Editing a nanobody against the RimM PRC barrel

The starting design is a 120-residue nanobody set against strands and loops of its target, the PRC barrel domain of ribosome maturation factor RimM from Heliobacterium modesticaldum. All structures and binding changes here are computed predictions, not measurements.

Target sequence: PDSYYHFQLEGLSVFTEAGERLGQIEEILETGSNDVYVVRQASPPGEVLIPALKSVVLKVDLAAGTMTVRLPDGL

Starting binder: QVQLQESGGGLVQPGGSLRLSCAASGFISEYSVLSWVRQAPGEGREWVSSIVLLTGRTYYADSVKGRFTIARDNVKNTLYLLMDSLKSDDTAVYYCARGHMMRPTEFDSWGQGTQVTVSS

Structure prediction before any mutation:
């Protein structure tokens, strides 16, 4: 991702490349290296943590209110 | 791959304390989540606690909040579960497991488990 203010990203719906919805960004954590987006899932309740890396965050579409991410293959 | 080995289980009276250890060998990415999961006799597996290595964030099941503490020793590559105020329903085999923070419900590595018995 290029450069976005945190308020622009909070609330975005996060999808995988395959179109699966992971949830919404509820919090952004600043680490020593990359920001981490805390994506809240509703069912089952939980969190997915997305590092703000170019290899992971493929697209941010503020008009559509979405972020597209690439999950790692397998574990 | 990573290998996980739990230890520290045993017999303890209600109200007692135990510290479980999980020694990890092999490569562990900073994007890993290390977890404790337990299984009581005749029950399914119940997630207990997790720590996200990159952020240091910790998570606890409601059933253990305020009683258990997850911690990691980065130098020794060891995960701990400090268990206080143990109850009979904490009796279970405790496993440590490794997953990825982008796939929090999936685990790719498991230890053999260590038995915790809270005797009444």
């Amino acid at each position: 991702p290029d450069s976005y203010y945190h308020f622009q990203l909070e609330g975005l719906s996060v999808f995988t490349e395959a179109g699966e919805r992971l949830g919404q960004i509820e919090e952004i954590l600043e680490t020593g290296s990359n920001d981490v987006y805390v994506v809240r899932q509703a069912s089952p309740p939980g969190e997915v943590l997305i590092p703000a890396l170019k290899s992971v965050v493929l697209k941010v579409d503020l008009a559509a209110g979405t972020m597209t991410v690439r999950l790692p293959d397998g574990l | 791959q990573v290998q996980l080995q739990e230890s520290g289980g045993g017999l303890v009276q209600p109200g007692g304390s135990l510290r479980l250890s999980c020694a990890a060998s092999g490569f562990i990415s900073e994007y890993s989540v290390l977890s404790w999961v337990r299984q009581a006799p005749g029950e399914g597996r119940e997630w207990v606690s997790s720590i996200v290595l990159l952020t240091g964030r910790t998570y606890y099941a409601d059933s253990v909040k305020g009683r258990f503490t997850i911690a990691r020793d980065n130098v020794k590559n060891t995960l701990y579960l400090l268990m206080d105020s143990l109850k009979s329903d904490d009796t279970a085999v405790y496993y440590c497991a490794r997953g990825h923070m982008m796939r929090p419900t999936e685990f790719d590595s498991w230890g053999q488990g260590t038995q915790v018995t809270v005797s009444s």

Numbering runs sequentially along each chain, without an antibody scheme. In the binder's CDR3 loop, M101 makes a backbone hydrogen bond with target L49, M102 nestles among target I50, P51, V56, L71 and P72, and R103 lies against target L71 and L75. In CDR2, R57 and Y59 meet the target's acidic E27 and E47, while Y31 in CDR1 rests on target P51 and L53. Each variant edits the baseline, the best binder so far, and is compared with it.

Q: Do Y31->E and R57->K together hurt or help predicted binding?

A: They hurt badly. Binder Y31 originally touches target P51 and L53, and R57 forms a salt bridge with target E27. The variant cannot be placed reliably, so its contacts are unknown. A charge beside a nonpolar patch or a shorter reach to the acid could be responsible.

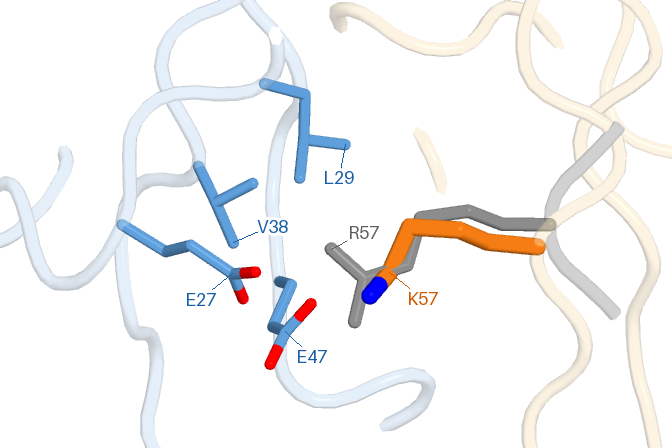
Binder edit R57->K, with the old side chain gray, the new one orange, and target E27, L29, V38 and E47 blue. Throughout, dashed lines are the polar contacts of just the one model drawn; the text follows the consensus of the predictions, so the two can differ.

Q: True or false: R103->F would cost the binder some predicted binding.

A: True, much is lost. This CDR3 arginine touches target L71 and L75 and hydrogen bonds to the backbone of target P72. Phenylalanine cannot make that bond and may fit poorly, but no dependable bound structure emerges to show the cause.

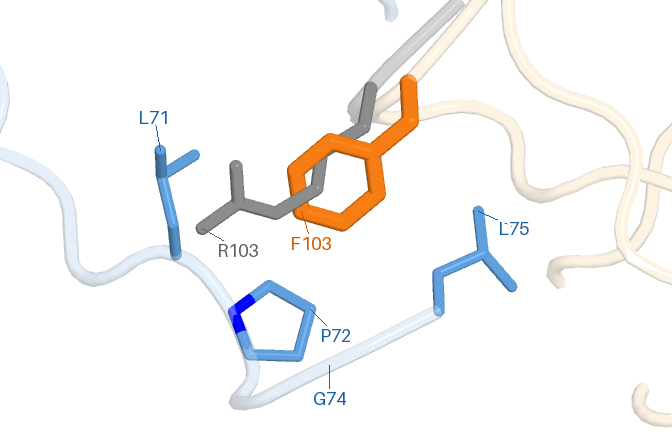
Binder edit R103->F beside target L71, P72 and L75.

Q: Would ordering R57->H be expected to give me a better binder?

A: No, a worse one is predicted, and its placement is uncertain. Histidine is shorter than arginine and mostly uncharged, so it probably cannot replace CDR2's salt bridge to target E27.

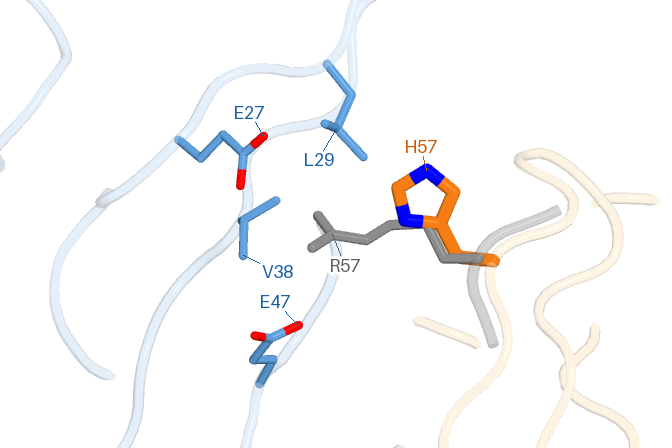
Binder edit R57->H near target E27, L29 and E47.

Q: Do Y31->L and R57->L together hurt or help modelled binding?

A: They hurt. Binder L31 still meets target P51 and L53, and L57 still meets target L29, but the salt bridge to target E27 disappears. So does the backbone hydrogen bond between binder M101 and target L49. Keeping the nonpolar contacts appears insufficient, though neither edit can be blamed alone.

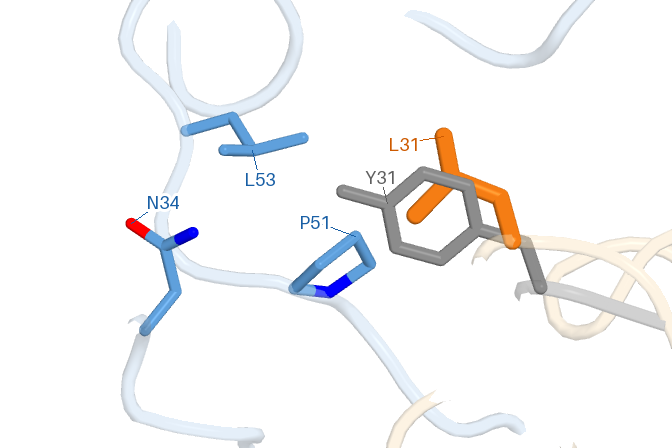
Binder edit Y31->L with target N34, P51 and L53.

Q: True or false: R103->H would weaken computed binding.

A: True, and severely. The arginine's contacts with target L71, P72 and L75 give way to an unresolved arrangement. As with phenylalanine, a rigid ring may be a poor substitute for the flexible chain.

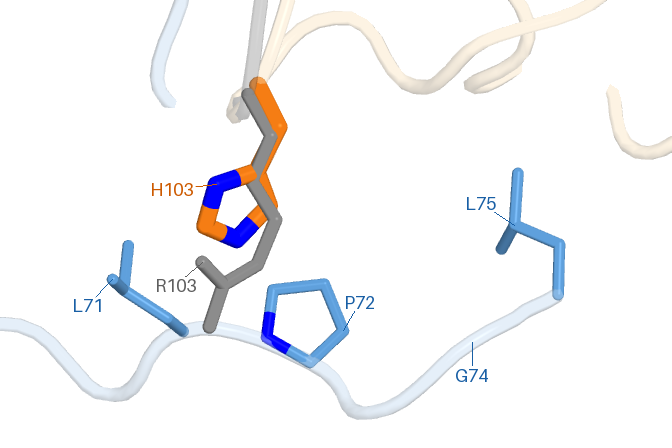
Binder edit R103->H beside target L71, P72 and L75.

Q: Would ordering R103->Y with D108->M give me a better predicted binder?

A: No, a roughly equivalent one, so the starting design remains the baseline. In CDR3, Y103 keeps the hydrogen bond to the target's P72 backbone and leans on target L71 and P72, leaving L75. Binder M108 touches target L75 as the aspartate does. The binder also shifts, so a ring can be accommodated at 103, perhaps through that movement, the retained bond or the second edit.

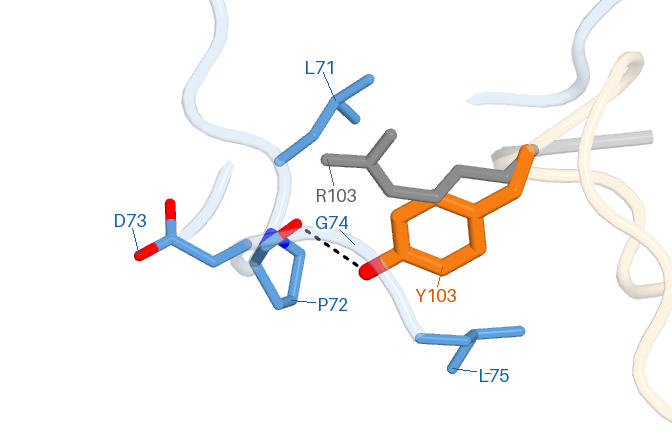
Binder edit R103->Y along target residues L71 through L75.

Q: Do M101->I and R103->I together hurt or help predicted binding?

A: They help, and both enter the baseline. Binder I101 preserves the backbone bond to target L49 and contact with L49 and P51. Binder I103 gives up the hydrogen bond to target P72 but sits against L71, P72 and L75, a nonpolar patch that plausibly suits it. Elsewhere, binder Y31 gains a hydrogen bond to target N34, and framework W47 reaches target P44 and P45. The credit belongs to the pair.

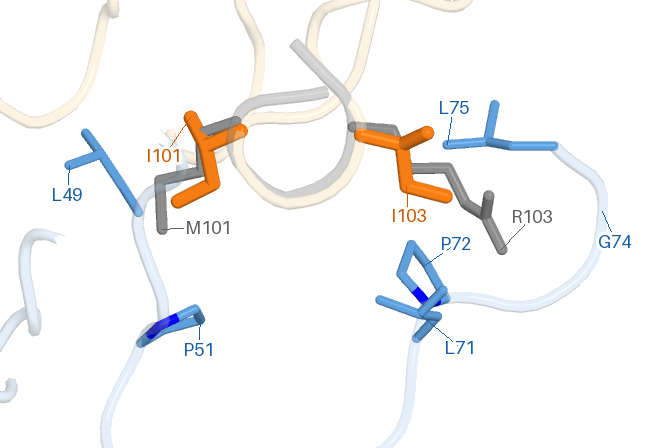
Binder edits M101->I and R103->I with target L49, P51, L71, P72 and L75.

Q: True or false: E106->P would cost the binder some modelled binding.

A: True, a great deal. Binder E106 only grazes target L75, so direct contact hardly explains the loss. The variant has no trustworthy placement. Proline restricts the backbone and may disturb the shape of CDR3.

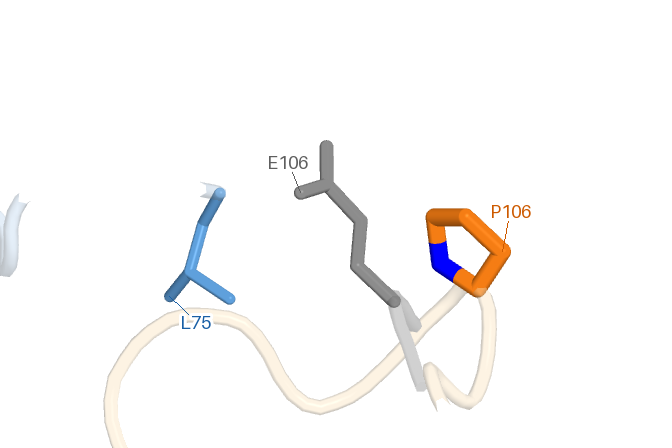
Binder edit E106->P near target L75.

Q: Would ordering Y31->F with T105->G be expected to improve my binder?

A: No, the prediction is a worse binder. Lacking the hydroxyl, binder F31 loses the hydrogen bond to target N34, and it leaves target L53 while staying on P51. In CDR3, T105 brushes target P44 and P45, whereas glycine makes no lasting contact and may loosen the loop. Either edit could contribute.

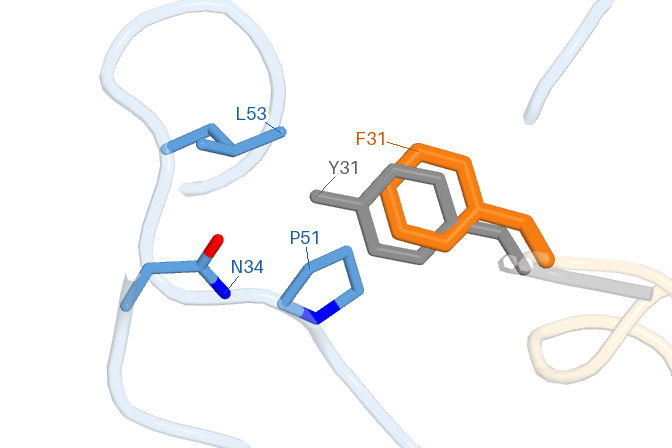
Binder edit Y31->F with target N34, P51 and L53.

Q: Does M102->L hurt or help computed binding?

A: It hurts greatly. In the baseline, this CDR3 methionine reaches among target I50, P51, V56, V69, L71 and P72. With leucine, the binder finds no convincing position. Both side chains are nonpolar, which suggests that the pocket needs methionine's slender, flexible shape.

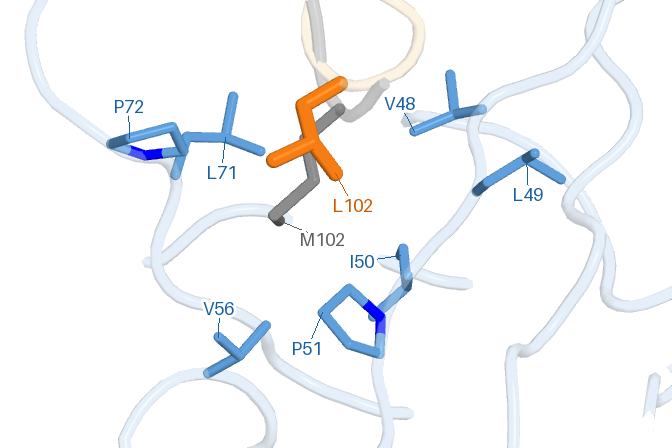
Binder edit M102->L among target I50, P51, V56, L71 and P72.

Q: True or false: Y59->K would reduce predicted binding.

A: False; it stays about level, and the baseline is unchanged. In CDR2, Y59 touches target P45 and hydrogen bonds to target E47, while lysine forms a salt bridge with that acid. Meanwhile, binder R57 loses its own bridge to E47 and sits near the like-charged target R40, and binder W47 leaves target P44 and P45. The gains and losses may cancel.

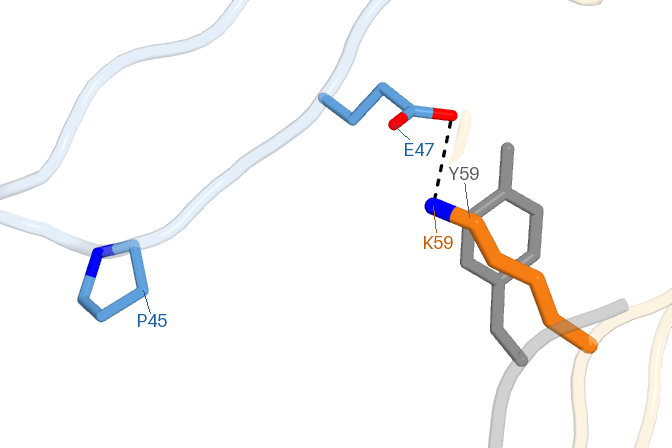
Binder edit Y59->K beside target P45 and E47.

Q: Would ordering R57->Y give me a better modelled binder?

A: No, a far worse one. The baseline's R57 forms salt bridges with target E27 and E47, while tyrosine holds no consistent contact. Binder W47 and T55 lose contacts too. Together with the histidine result, this suggests that these acids favor a long, positively charged partner.

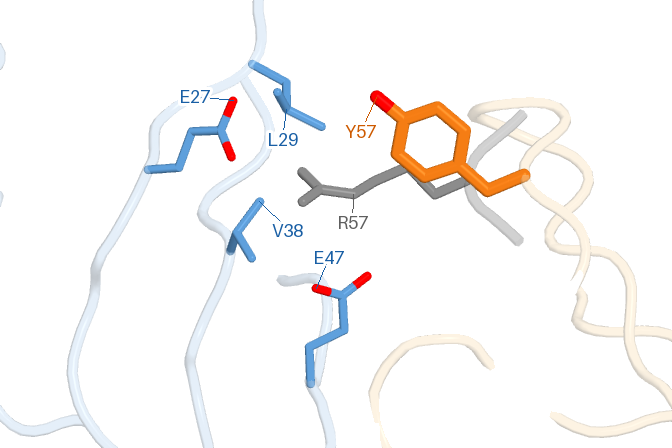
Binder edit R57->Y near target E27, L29 and E47.

Q: Does E106->I hurt or help predicted binding?

A: Neither, and the edit is not kept. Isoleucine skims target L75 much as glutamate does, although binder H100 and D108 lose touch with that leucine. The charge at 106 seems dispensable, which supports a backbone explanation for the proline result.

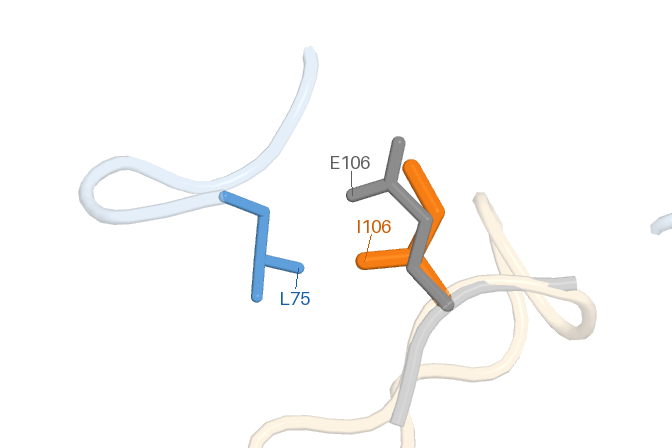
Binder edit E106->I near target L75.

Q: True or false: V52->T would cost the binder some computed binding.

A: False; it is predicted to gain binding, and T52 joins the baseline. Both residues meet target L49 from CDR2. Threonine keeps valine's branched shape while replacing a methyl with a hydroxyl, but the unchanged contacts do not explain the gain.

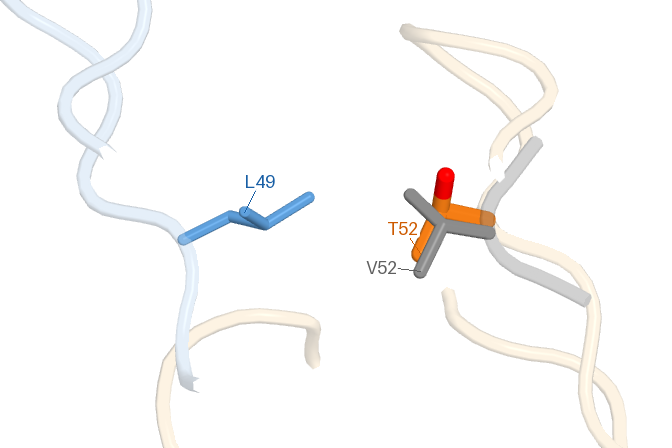
Binder edit V52->T beside target L49.

Q: Would ordering Y31->L be expected to give me a better binder than I have now?

A: No, a much worse one is predicted. Binder Y31 hydrogen bonds to target N34 and covers P51 and L53, while leucine makes no persistent contact. Leucine does reach that patch in the earlier paired variant, so its fit seems to depend on the surrounding design. In neither setting can it supply tyrosine's ring or hydroxyl.

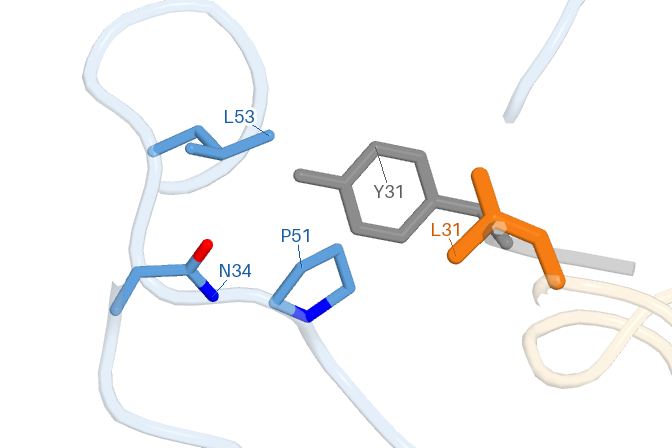
Binder edit Y31->L with target N34, P51 and L53.

Q: Does H100->W hurt or help modelled binding?

A: It hurts. Both side chains lie against target P72 and L75 from CDR3, so the larger ring finds no new partner. Crowding is possible, but the contacts leave the cause open.

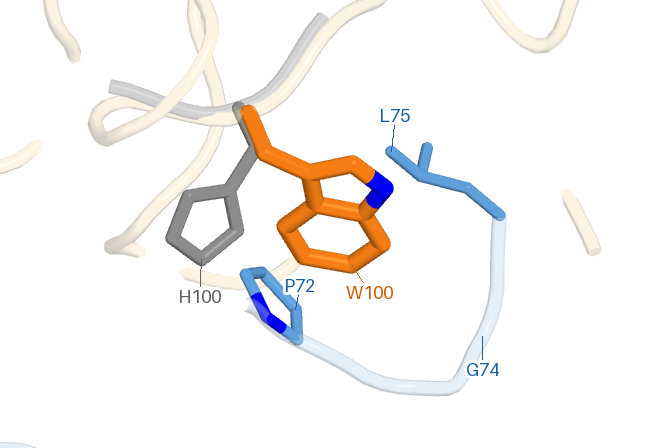
Binder edit H100->W beside target P72, G74 and L75.

Q: True or false: Y59->F with M102->F would weaken predicted binding.

A: True, by a wide margin. Binder F59 stays against target P45 and E47 but loses the hydrogen bond to E47. Binder F102 misses target V56 and V69, which methionine reaches. The binder shifts, and its Y31 loses target N34, P51 and L53. A poor pocket fit would agree with the leucine result at 102, though the two edits are not separated here.

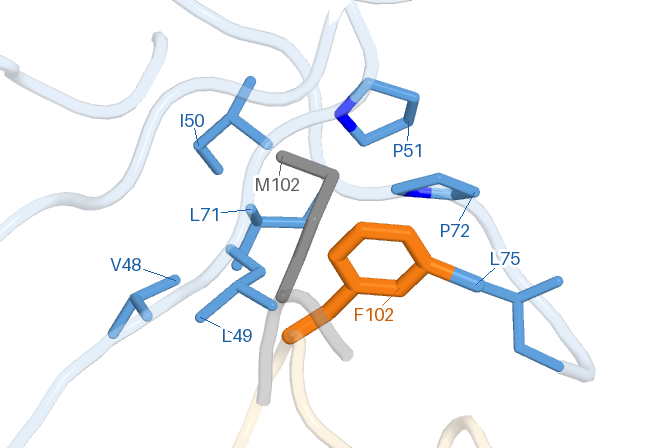
Binder edit M102->F among target I50, P51, L71 and P72.

Q: Would ordering P104->M give me a better predicted binder?

A: Yes, a better one, and the edit is kept. In CDR3, proline touches target P45 and V48. Methionine retains both and extends to target L49, so its longer, flexible chain plausibly covers more of this nonpolar strand.

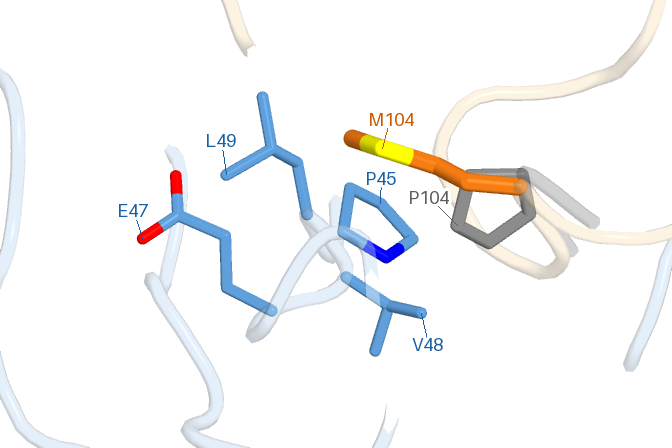
Binder edit P104->M with target P45, E47, V48 and L49.

The best design overall carries V52->T, M101->I, R103->I and P104->M. It is predicted to bind far better than the starting design, with moderate confidence in the modelled interface.

Final binder: QVQLQESGGGLVQPGGSLRLSCAASGFISEYSVLSWVRQAPGEGREWVSSITLLTGRTYYADSVKGRFTIARDNVKNTLYLLMDSLKSDDTAVYYCARGHIMIMTEFDSWGQGTQVTVSS

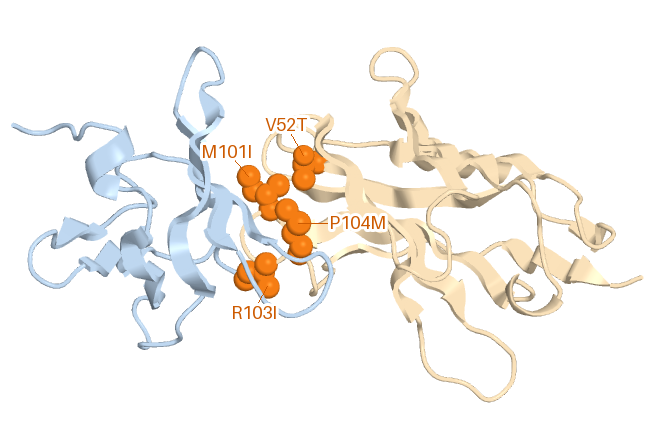
The whole final complex, with the target pale blue, the binder pale orange and side chains that differ from the start as orange spheres.

Against this target, the predictions favor a largely nonpolar CDR3 spanning the target's V48 to P51 strand and its L71, P72 and L75 patch. Binder position 102 does best with methionine in the pocket between them. Isoleucines at 101 and 103 are favored as a pair, with the backbone of 101 bonded to target L49, and methionine at 104 extends the strand contact.

Around that core, the predictions favor specific polar partners on the binder: arginine at 57 for target E27 and E47, and tyrosine at 31 to bond with target N34 while covering P51 and L53. Binder position 59 accepts tyrosine or lysine, both of which engage target E47, and threonine is preferred to valine at 52 for reasons that remain unclear.

The binder edits to avoid, on these predictions, are replacing Y31, R57 or M102, putting phenylalanine or histidine at 103, enlarging H100 to tryptophan, and placing proline at 106, where the loop's shape seems to matter more than its slight contact with the target.